Client: The target is a HEAT repeat domain-containing protein from Streptomyces, possibly just one domain of it.

Target sequence: MTMALGTCGSPSDLPYLRDLVLQREALHAVHTAGGDAVVRLSYMEQSHTEAIRWCLSTGNEALVDGALQAVAMLRLALDEEAVTAILDFVEARAPEDRIYFRPTVAAAGWTGQRVHDFLTSCLSSPRSDVAEAAPDSLAGNYGTYRPF

Starting binder: SSSIREKIEEIYNENKEDLREALRKYRDEVGISEEEFEKFLKSASLESFLKKMSKEIDKQEEFLSSIPNPRIKEVMKSSFARVNFYQVAEDIL

Consultant: The structures and binding changes discussed here are all computed, with none measured experimentally.

Client: The first step edits the binder with Ser79→Ala, Phe80→His and Arg82→His. What happens?

Consultant: Predicted binding is much weaker, and the variant has no reliable placement. All three sit on helix 4. In the parent, Ser79 hydrogen-bonds to target Asp36 and the Ala37 backbone, Phe80 rests on target Ala29, Val30 and Ala33, and Arg82 forms a salt bridge with Asp36. Losing a hydroxyl, a hydrophobic ring and a dependable charge together probably undermines this patch.

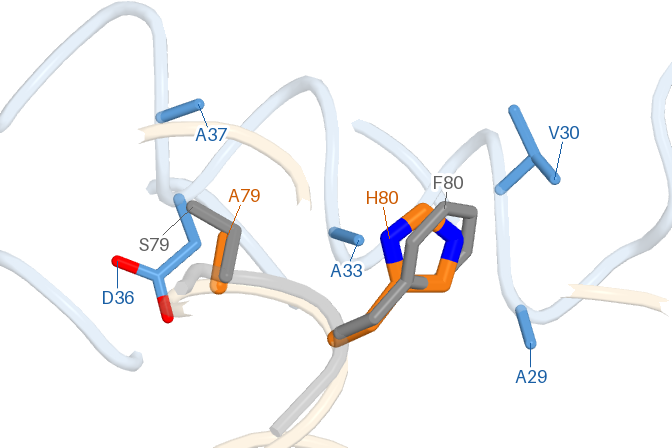
Ser79→Ala and Phe80→His near target Ala29, Val30, Ala33, Asp36 and Ala37, with old side chains gray, new ones orange and target residues blue. These views use one predicted model apiece and draw its polar contacts as dashes; the description keeps to bonds found in a majority of the models.

Client: What about Gln60→Phe, Ser66→Trp and Leu93→Ser?

Consultant: They are predicted to impair binding severely, again leaving the pose uncertain. Serine cannot offer the hydrophobic contact that terminal Leu93 makes with target Tyr145. The other two, on helix 3, have little contact to lose, so the cause is unclear.

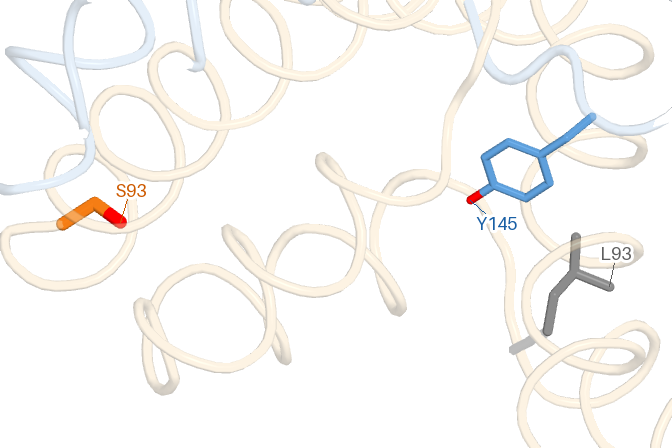
Leu93→Ser beside target Tyr145, with the variant laid onto the parent's pose.

Client: And Glu56→Gly, Asn69→Leu and Leu93→Phe?

Consultant: Predicted binding is far weaker, with no trustworthy complex. Leucine cannot make the hydrogen bond from loop residue Asn69 to target Asp13, and glycine may loosen helix 3. Their effects cannot be separated from that of the bulkier terminal residue.

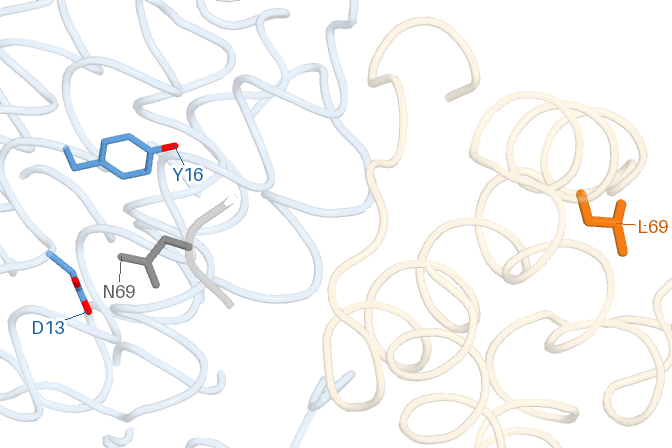
Asn69→Leu near target Asp13 and Tyr16, superimposed on the parent's pose.

Client: How do Asn69→Ser, Ile72→Val and Gln87→Phe fare?

Consultant: Predicted binding is stronger, and this becomes the parent. Ser69 preserves the hydrogen bond to target Asp13. The smaller Val72, on helix 4, still meets target Asp13 and Tyr16 but leaves Leu17, while Phe87 finds no consistent partner. Elsewhere, binder Arg71 gains a salt bridge to target Glu45, and binder Val75 reaches target Leu41. The helix may settle more snugly, though no single edit can take the credit.

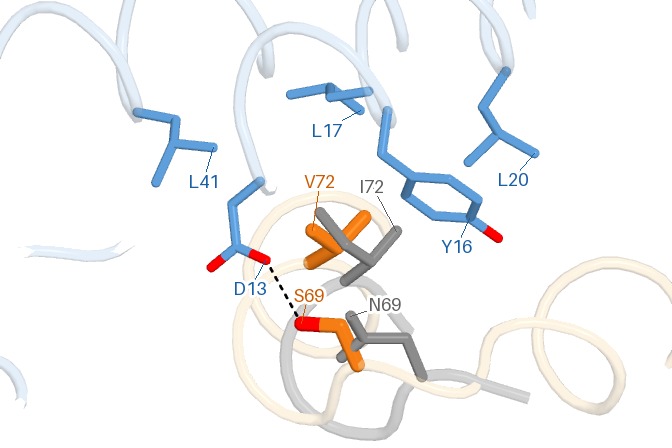
Ile72→Val and Asn69→Ser with target Asp13, Tyr16, Leu17, Leu20 and Leu41.

Client: From that parent, what do Phe63→Tyr, Arg82→Met and Phe87→His do?

Consultant: They are predicted to diminish binding greatly. Tyr63, on helix 3, keeps its contacts with target Leu20 and Val30, and position 87 stays disengaged. Met82 lies against target Arg40, Gln69 and Met73 but cannot pair with Asp36. That missing salt bridge is a plausible cause, as is a new hydroxyl at 63 among hydrophobic neighbors.

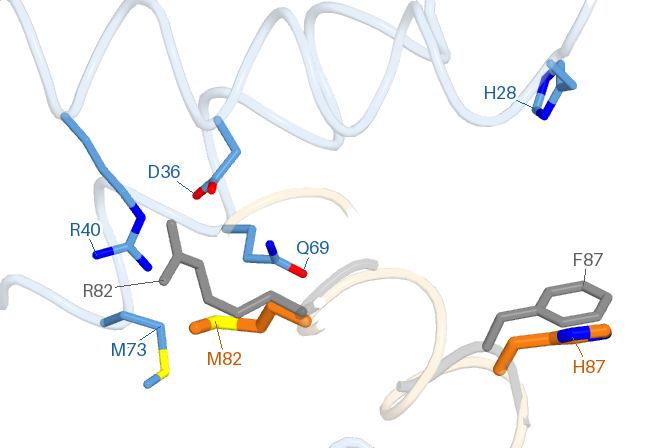
Arg82→Met and Phe87→His with target His28, Asp36, Arg40, Gln69 and Met73.

Client: Suppose the edits are Phe80→Leu, Glu90→Tyr and Leu93→Ala.

Consultant: Then predicted binding is weaker. Leu80 touches the same target residues as phenylalanine. However, Tyr90 gives up the salt bridges from helix 4 to target Arg98 and Arg102, and Ala93 no longer reaches target Phe148. The binder's C-terminal end appears to lose its hold.

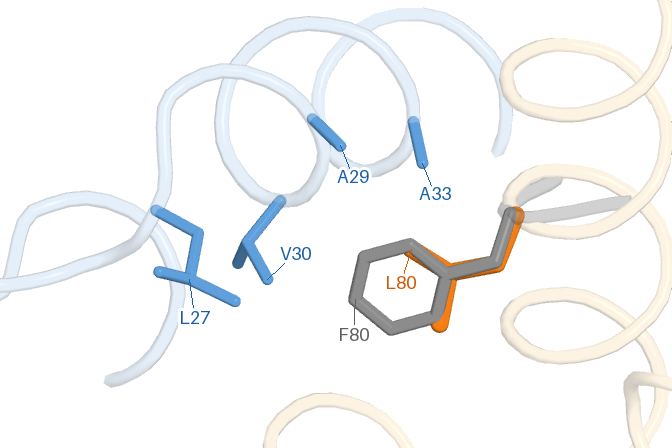
Phe80→Leu against target Leu27, Ala29, Val30 and Ala33.

Client: What comes of Met76→Phe, Arg82→Val and Glu90→Asp?

Consultant: Predicted binding is much weaker. On helix 4, the rigid Phe76 trades target Leu17 and Ala33 for Val21, and Val82 loses the bridge to target Asp36. The shorter Asp90 pairs with target Arg98 but misses Arg102 and approaches the like-charged Asp129. Binder Ser69 and Arg71 also let go of target Asp13, so the disruption is widespread.

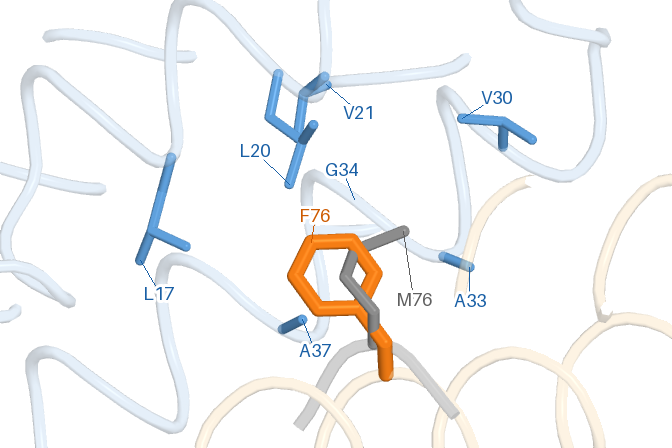
Met76→Phe among target Leu17, Leu20, Val21, Val30, Ala33, Gly34 and Ala37.

Client: How about Asp18→Trp, Arg71→Glu and Met76→Leu?

Consultant: Predicted binding is essentially unchanged, so the parent stays. Trp18, on helix 1, keeps contact with target Arg146 and Phe148 without aspartate's salt bridge. Glu71 forfeits bridges to target Asp13 and Glu45 and touches Gly9 instead, while Leu76 retains target Ala33 and Ala37. Those bridges may be dispensable, or new contacts between helix 3 and target His28 may compensate.

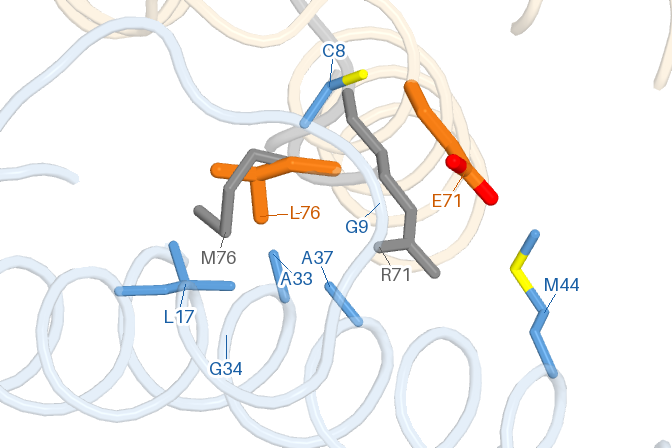
Met76→Leu and Arg71→Glu with target Cys8, Gly9, Leu17, Ala33, Gly34, Ala37 and Met44.

Client: What is predicted for Gln60→Ala, Arg82→Gly and Tyr86→Arg?

Consultant: This step is predicted to impair binding heavily. Arg86, on helix 4, exchanges tyrosine's packing on target Met73 for a salt bridge to Asp65 and a hydrogen bond to Gln69, although the target's positive Arg98 and Arg102 lie close. Ala60 loses only glancing contacts. Gly82 abandons target Asp36 and Arg40 and may destabilize the helix, making it the likeliest cause.

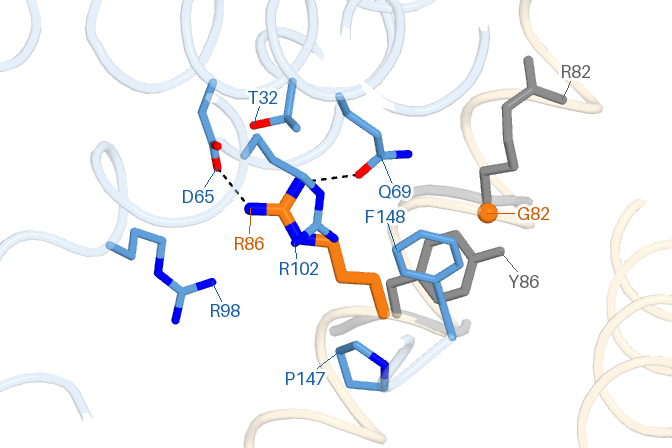
Tyr86→Arg and Arg82→Gly with target Thr32, Asp65, Gln69, Arg98, Arg102, Pro147 and Phe148.

Client: And Glu36→Lys, Ser69→Asn and Tyr86→Arg?

Consultant: They are predicted to boost binding, and all three carry forward into the new parent. Arg86 again engages target Asp65 and Gln69, this time with binder Arg82 intact. The restored Asn69 hydrogen-bonds to target Asp13 and packs against it, while Lys36, on helix 2, stays off the interface. Arg86's polar contacts are an appealing explanation, but helix 3 also gains contacts with target His28, and the edits are not isolated.

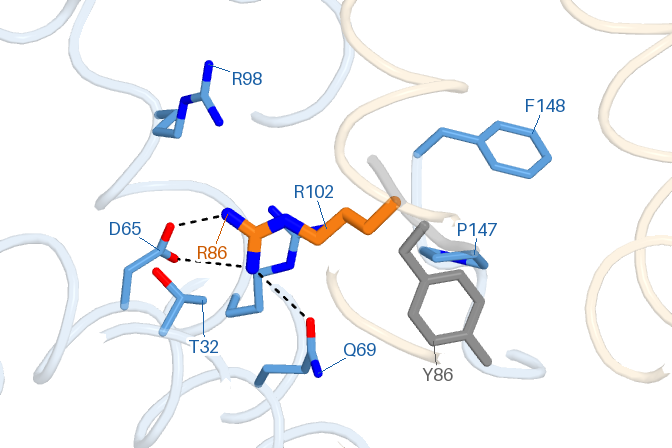
Tyr86→Arg surrounded by target Thr32, Asp65, Gln69, Arg98, Arg102, Pro147 and Phe148.

Client: Building on that, what about Lys59→Glu, Val83→Ile and Phe85→Ser?

Consultant: Predicted binding is far weaker. Position 59, on helix 3, only grazes target Leu27 either way. On helix 4, Ile83 keeps target Thr32 and Ala33 but loses Ala29, and Ser85 merely brushes target Pro147 and Phe148, where phenylalanine packs. Those rings probably need a large nonpolar partner. The contacts with target His28 also disappear.

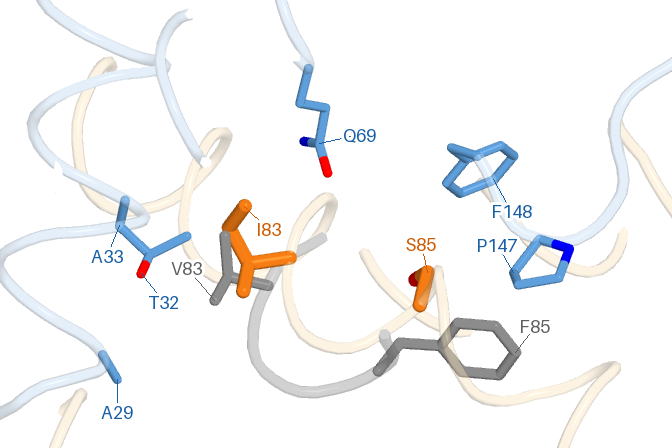
Val83→Ile and Phe85→Ser with target Ala29, Thr32, Ala33, Gln69, Pro147 and Phe148.

Client: Where do Asn15→Trp, Asn69→Leu and Val75→His lead?

Consultant: To weaker predicted binding. Trp15, on helix 1, shifts from target Pro147 to Arg146. Leu69 swaps the hydrogen bond with target Asp13 for packing on Tyr16. His75 keeps target Leu41 but leaves Ala37 for Arg40. Both the lost hydrogen bond and a polar ring in valine's compact hydrophobic spot could contribute.

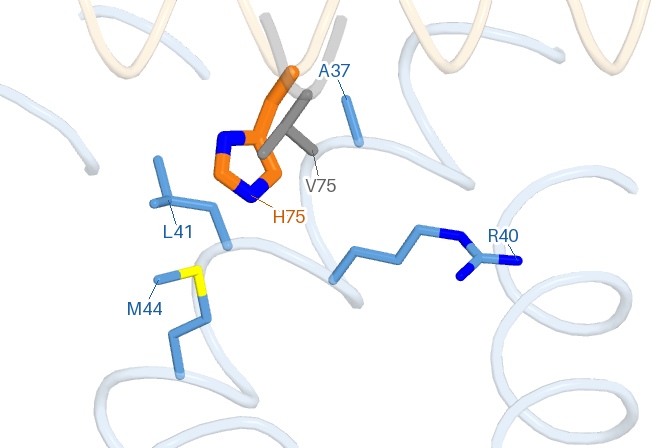
Val75→His beside target Ala37, Arg40, Leu41 and Met44.

Client: What do Asp18→Tyr, Glu56→Asp and Arg71→Lys give?

Consultant: They are predicted to diminish binding sharply, and no dependable pose emerges. In the parent, Asp18 touches target Arg146 and Phe148, Glu56 rests on target His28, and Arg71 is hardly engaged. Two edits are conservative, and position 18 has accepted tryptophan, so the contacts do not explain this result.

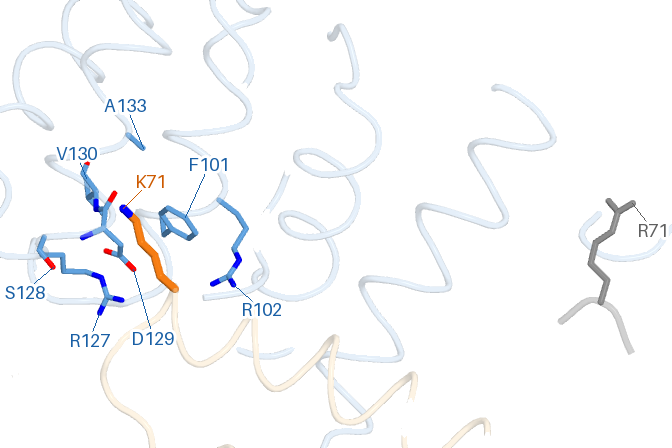
Arg71→Lys in the variant laid onto the parent's pose, with target Phe101, Arg102, Arg127, Ser128, Asp129, Val130 and Ala133 drawn.

Client: Take Gln60→Arg, Arg82→Tyr and Phe87→Tyr.

Consultant: Predicted binding is much weaker, and the binder's position is unresolved. In this parent, Gln60 hydrogen-bonds to the backbone of target His28, and Phe87 lies on target Ala29 and Thr32, so both now have something to lose. Tyr82 also cannot form the salt bridge with target Asp36, a loss common to every replacement there.

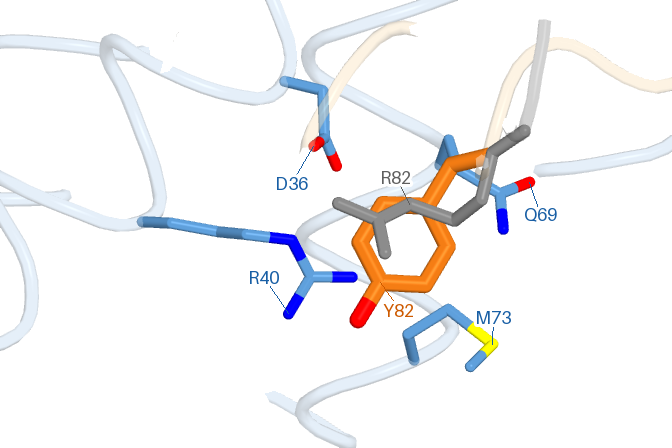
Arg82→Tyr near target Asp36, Arg40, Gln69 and Met73.

Client: How does the binder respond to Val75→Tyr, Phe80→Arg and Glu90→Gln?

Consultant: These are predicted to impair binding drastically, with no credible arrangement of the complex. Tyrosine may crowd target Ala37 and Leu41, where valine fits. Arginine brings a charge to Phe80's nonpolar site on target Leu27, Val30 and Ala33, and glutamine removes the charge that pairs with target Arg98 and Arg102. Any of these could matter.

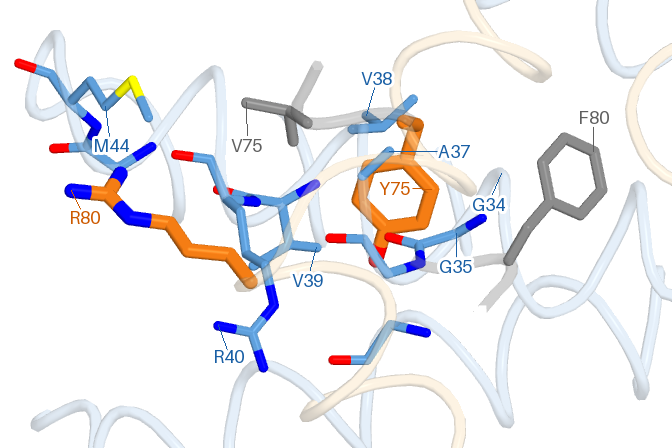
Val75→Tyr and Phe80→Arg overlaid on the parent's pose, with target residues including Asp36, Ala37, Arg40, Tyr43 and Met44.

Client: What about Asp18→Phe, Phe80→Leu and Val83→Ile?

Consultant: Predicted binding is weaker. Phe18 and Ile83 keep their predecessors' partners, but Leu80 holds only target Ala33, losing Leu27 and Val30. Leucine may cover this patch less fully than phenylalanine. It did keep its contacts in the earlier step, though, so that reading is tentative.

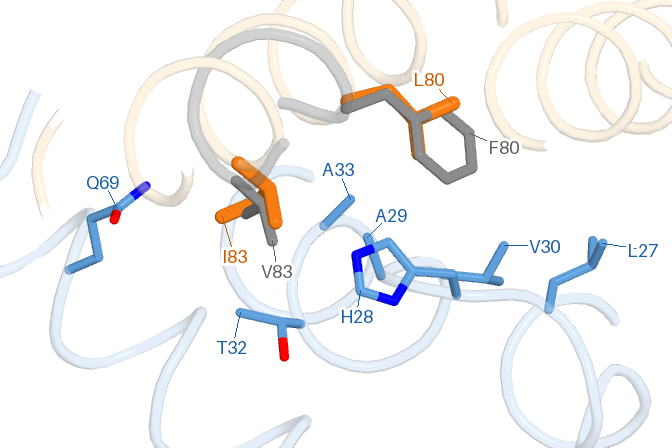
Val83→Ile and Phe80→Leu with target Leu27, His28, Ala29, Val30, Thr32, Ala33 and Gln69.

Client: And Val72→Ile, Met76→Leu and Arg86→Tyr?

Consultant: They are predicted to diminish binding. Ile72 trades target Leu41 for Tyr16, and Leu76 loses target Gly34. Tyr86 packs on target Gln69, Tyr145 and Pro147, without arginine's salt bridge to Asp65 or hydrogen bond to Gln69. Since Leu76 appeared earlier in a neutral step, the two reversions are the more likely contributors.

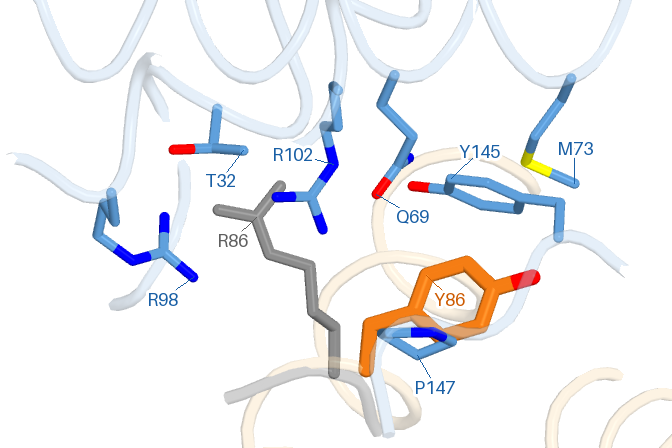
Arg86→Tyr with target Thr32, Gln69, Met73, Arg98, Arg102, Tyr145 and Pro147.

Client: What happens with Asp18→Trp, Ser79→Val and Ala89→Asp?

Consultant: Predicted binding is far weaker. Trp18 adds contact with target Pro147 and was tolerated before. Val79 stays against target Ala33 and Asp36 but loses serine's hydrogen bonds to Asp36 and the Ala37 backbone. The charged Asp89, on helix 4, drops alanine's contact with target Phe148. These two losses probably outweigh the extra packing.

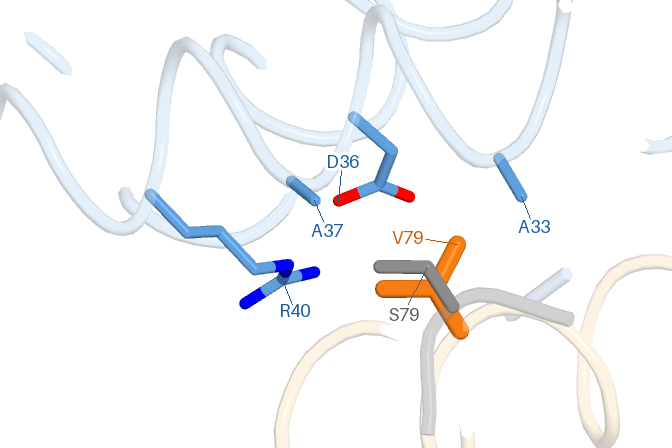
Ser79→Val against target Ala33, Asp36, Ala37 and Arg40.

Client: Which design comes out best overall?

Consultant: The parent from step ten, which differs from the start by Glu36→Lys, Ile72→Val, Tyr86→Arg and Gln87→Phe. Its predicted binding is much stronger than the starting binder's, and its interface is modelled with confidence.

Final binder: SSSIREKIEEIYNENKEDLREALRKYRDEVGISEEKFEKFLKSASLESFLKKMSKEIDKQEEFLSSIPNPRVKEVMKSSFARVNFRFVAEDIL

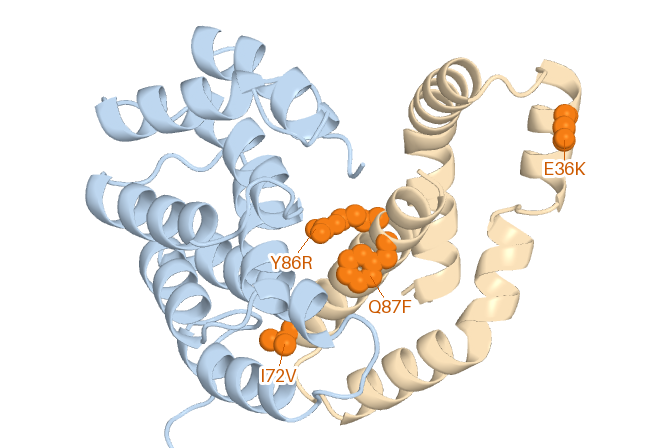
The final complex, with the target pale blue, the binder pale orange and side chains that differ from the start as orange spheres.

Client: So what does this target want from a binder?

Consultant: With the caution that edits always came in groups, the predictions favor an interface carried by helix 4. Its most consistent features are Ser79 and Arg82, which both engage target Asp36; every step replacing either gives much weaker predicted binding. Further along, they favor arginine at 86 for target Asp65 and Gln69, and glutamate at 90 for target Arg98 and Arg102. In the preceding loop, position 69 suits a small hydrogen-bonding residue, asparagine or serine, facing target Asp13.

Around these polar contacts, the predictions favor compact valines at 72, 75 and 83, and a flexible aliphatic side chain at 76. Phenylalanines at 63 and 80 cover the patch around target Leu27 and Val30, while Phe85, Ala89 and Leu93 give target Phe148 nonpolar company. They argue against bulky rings at 75, charged or polar residues at 80, 85 and 89, and giving up the hydrogen bonds and salt bridges at 69, 79, 82 and 90 for hydrophobic packing.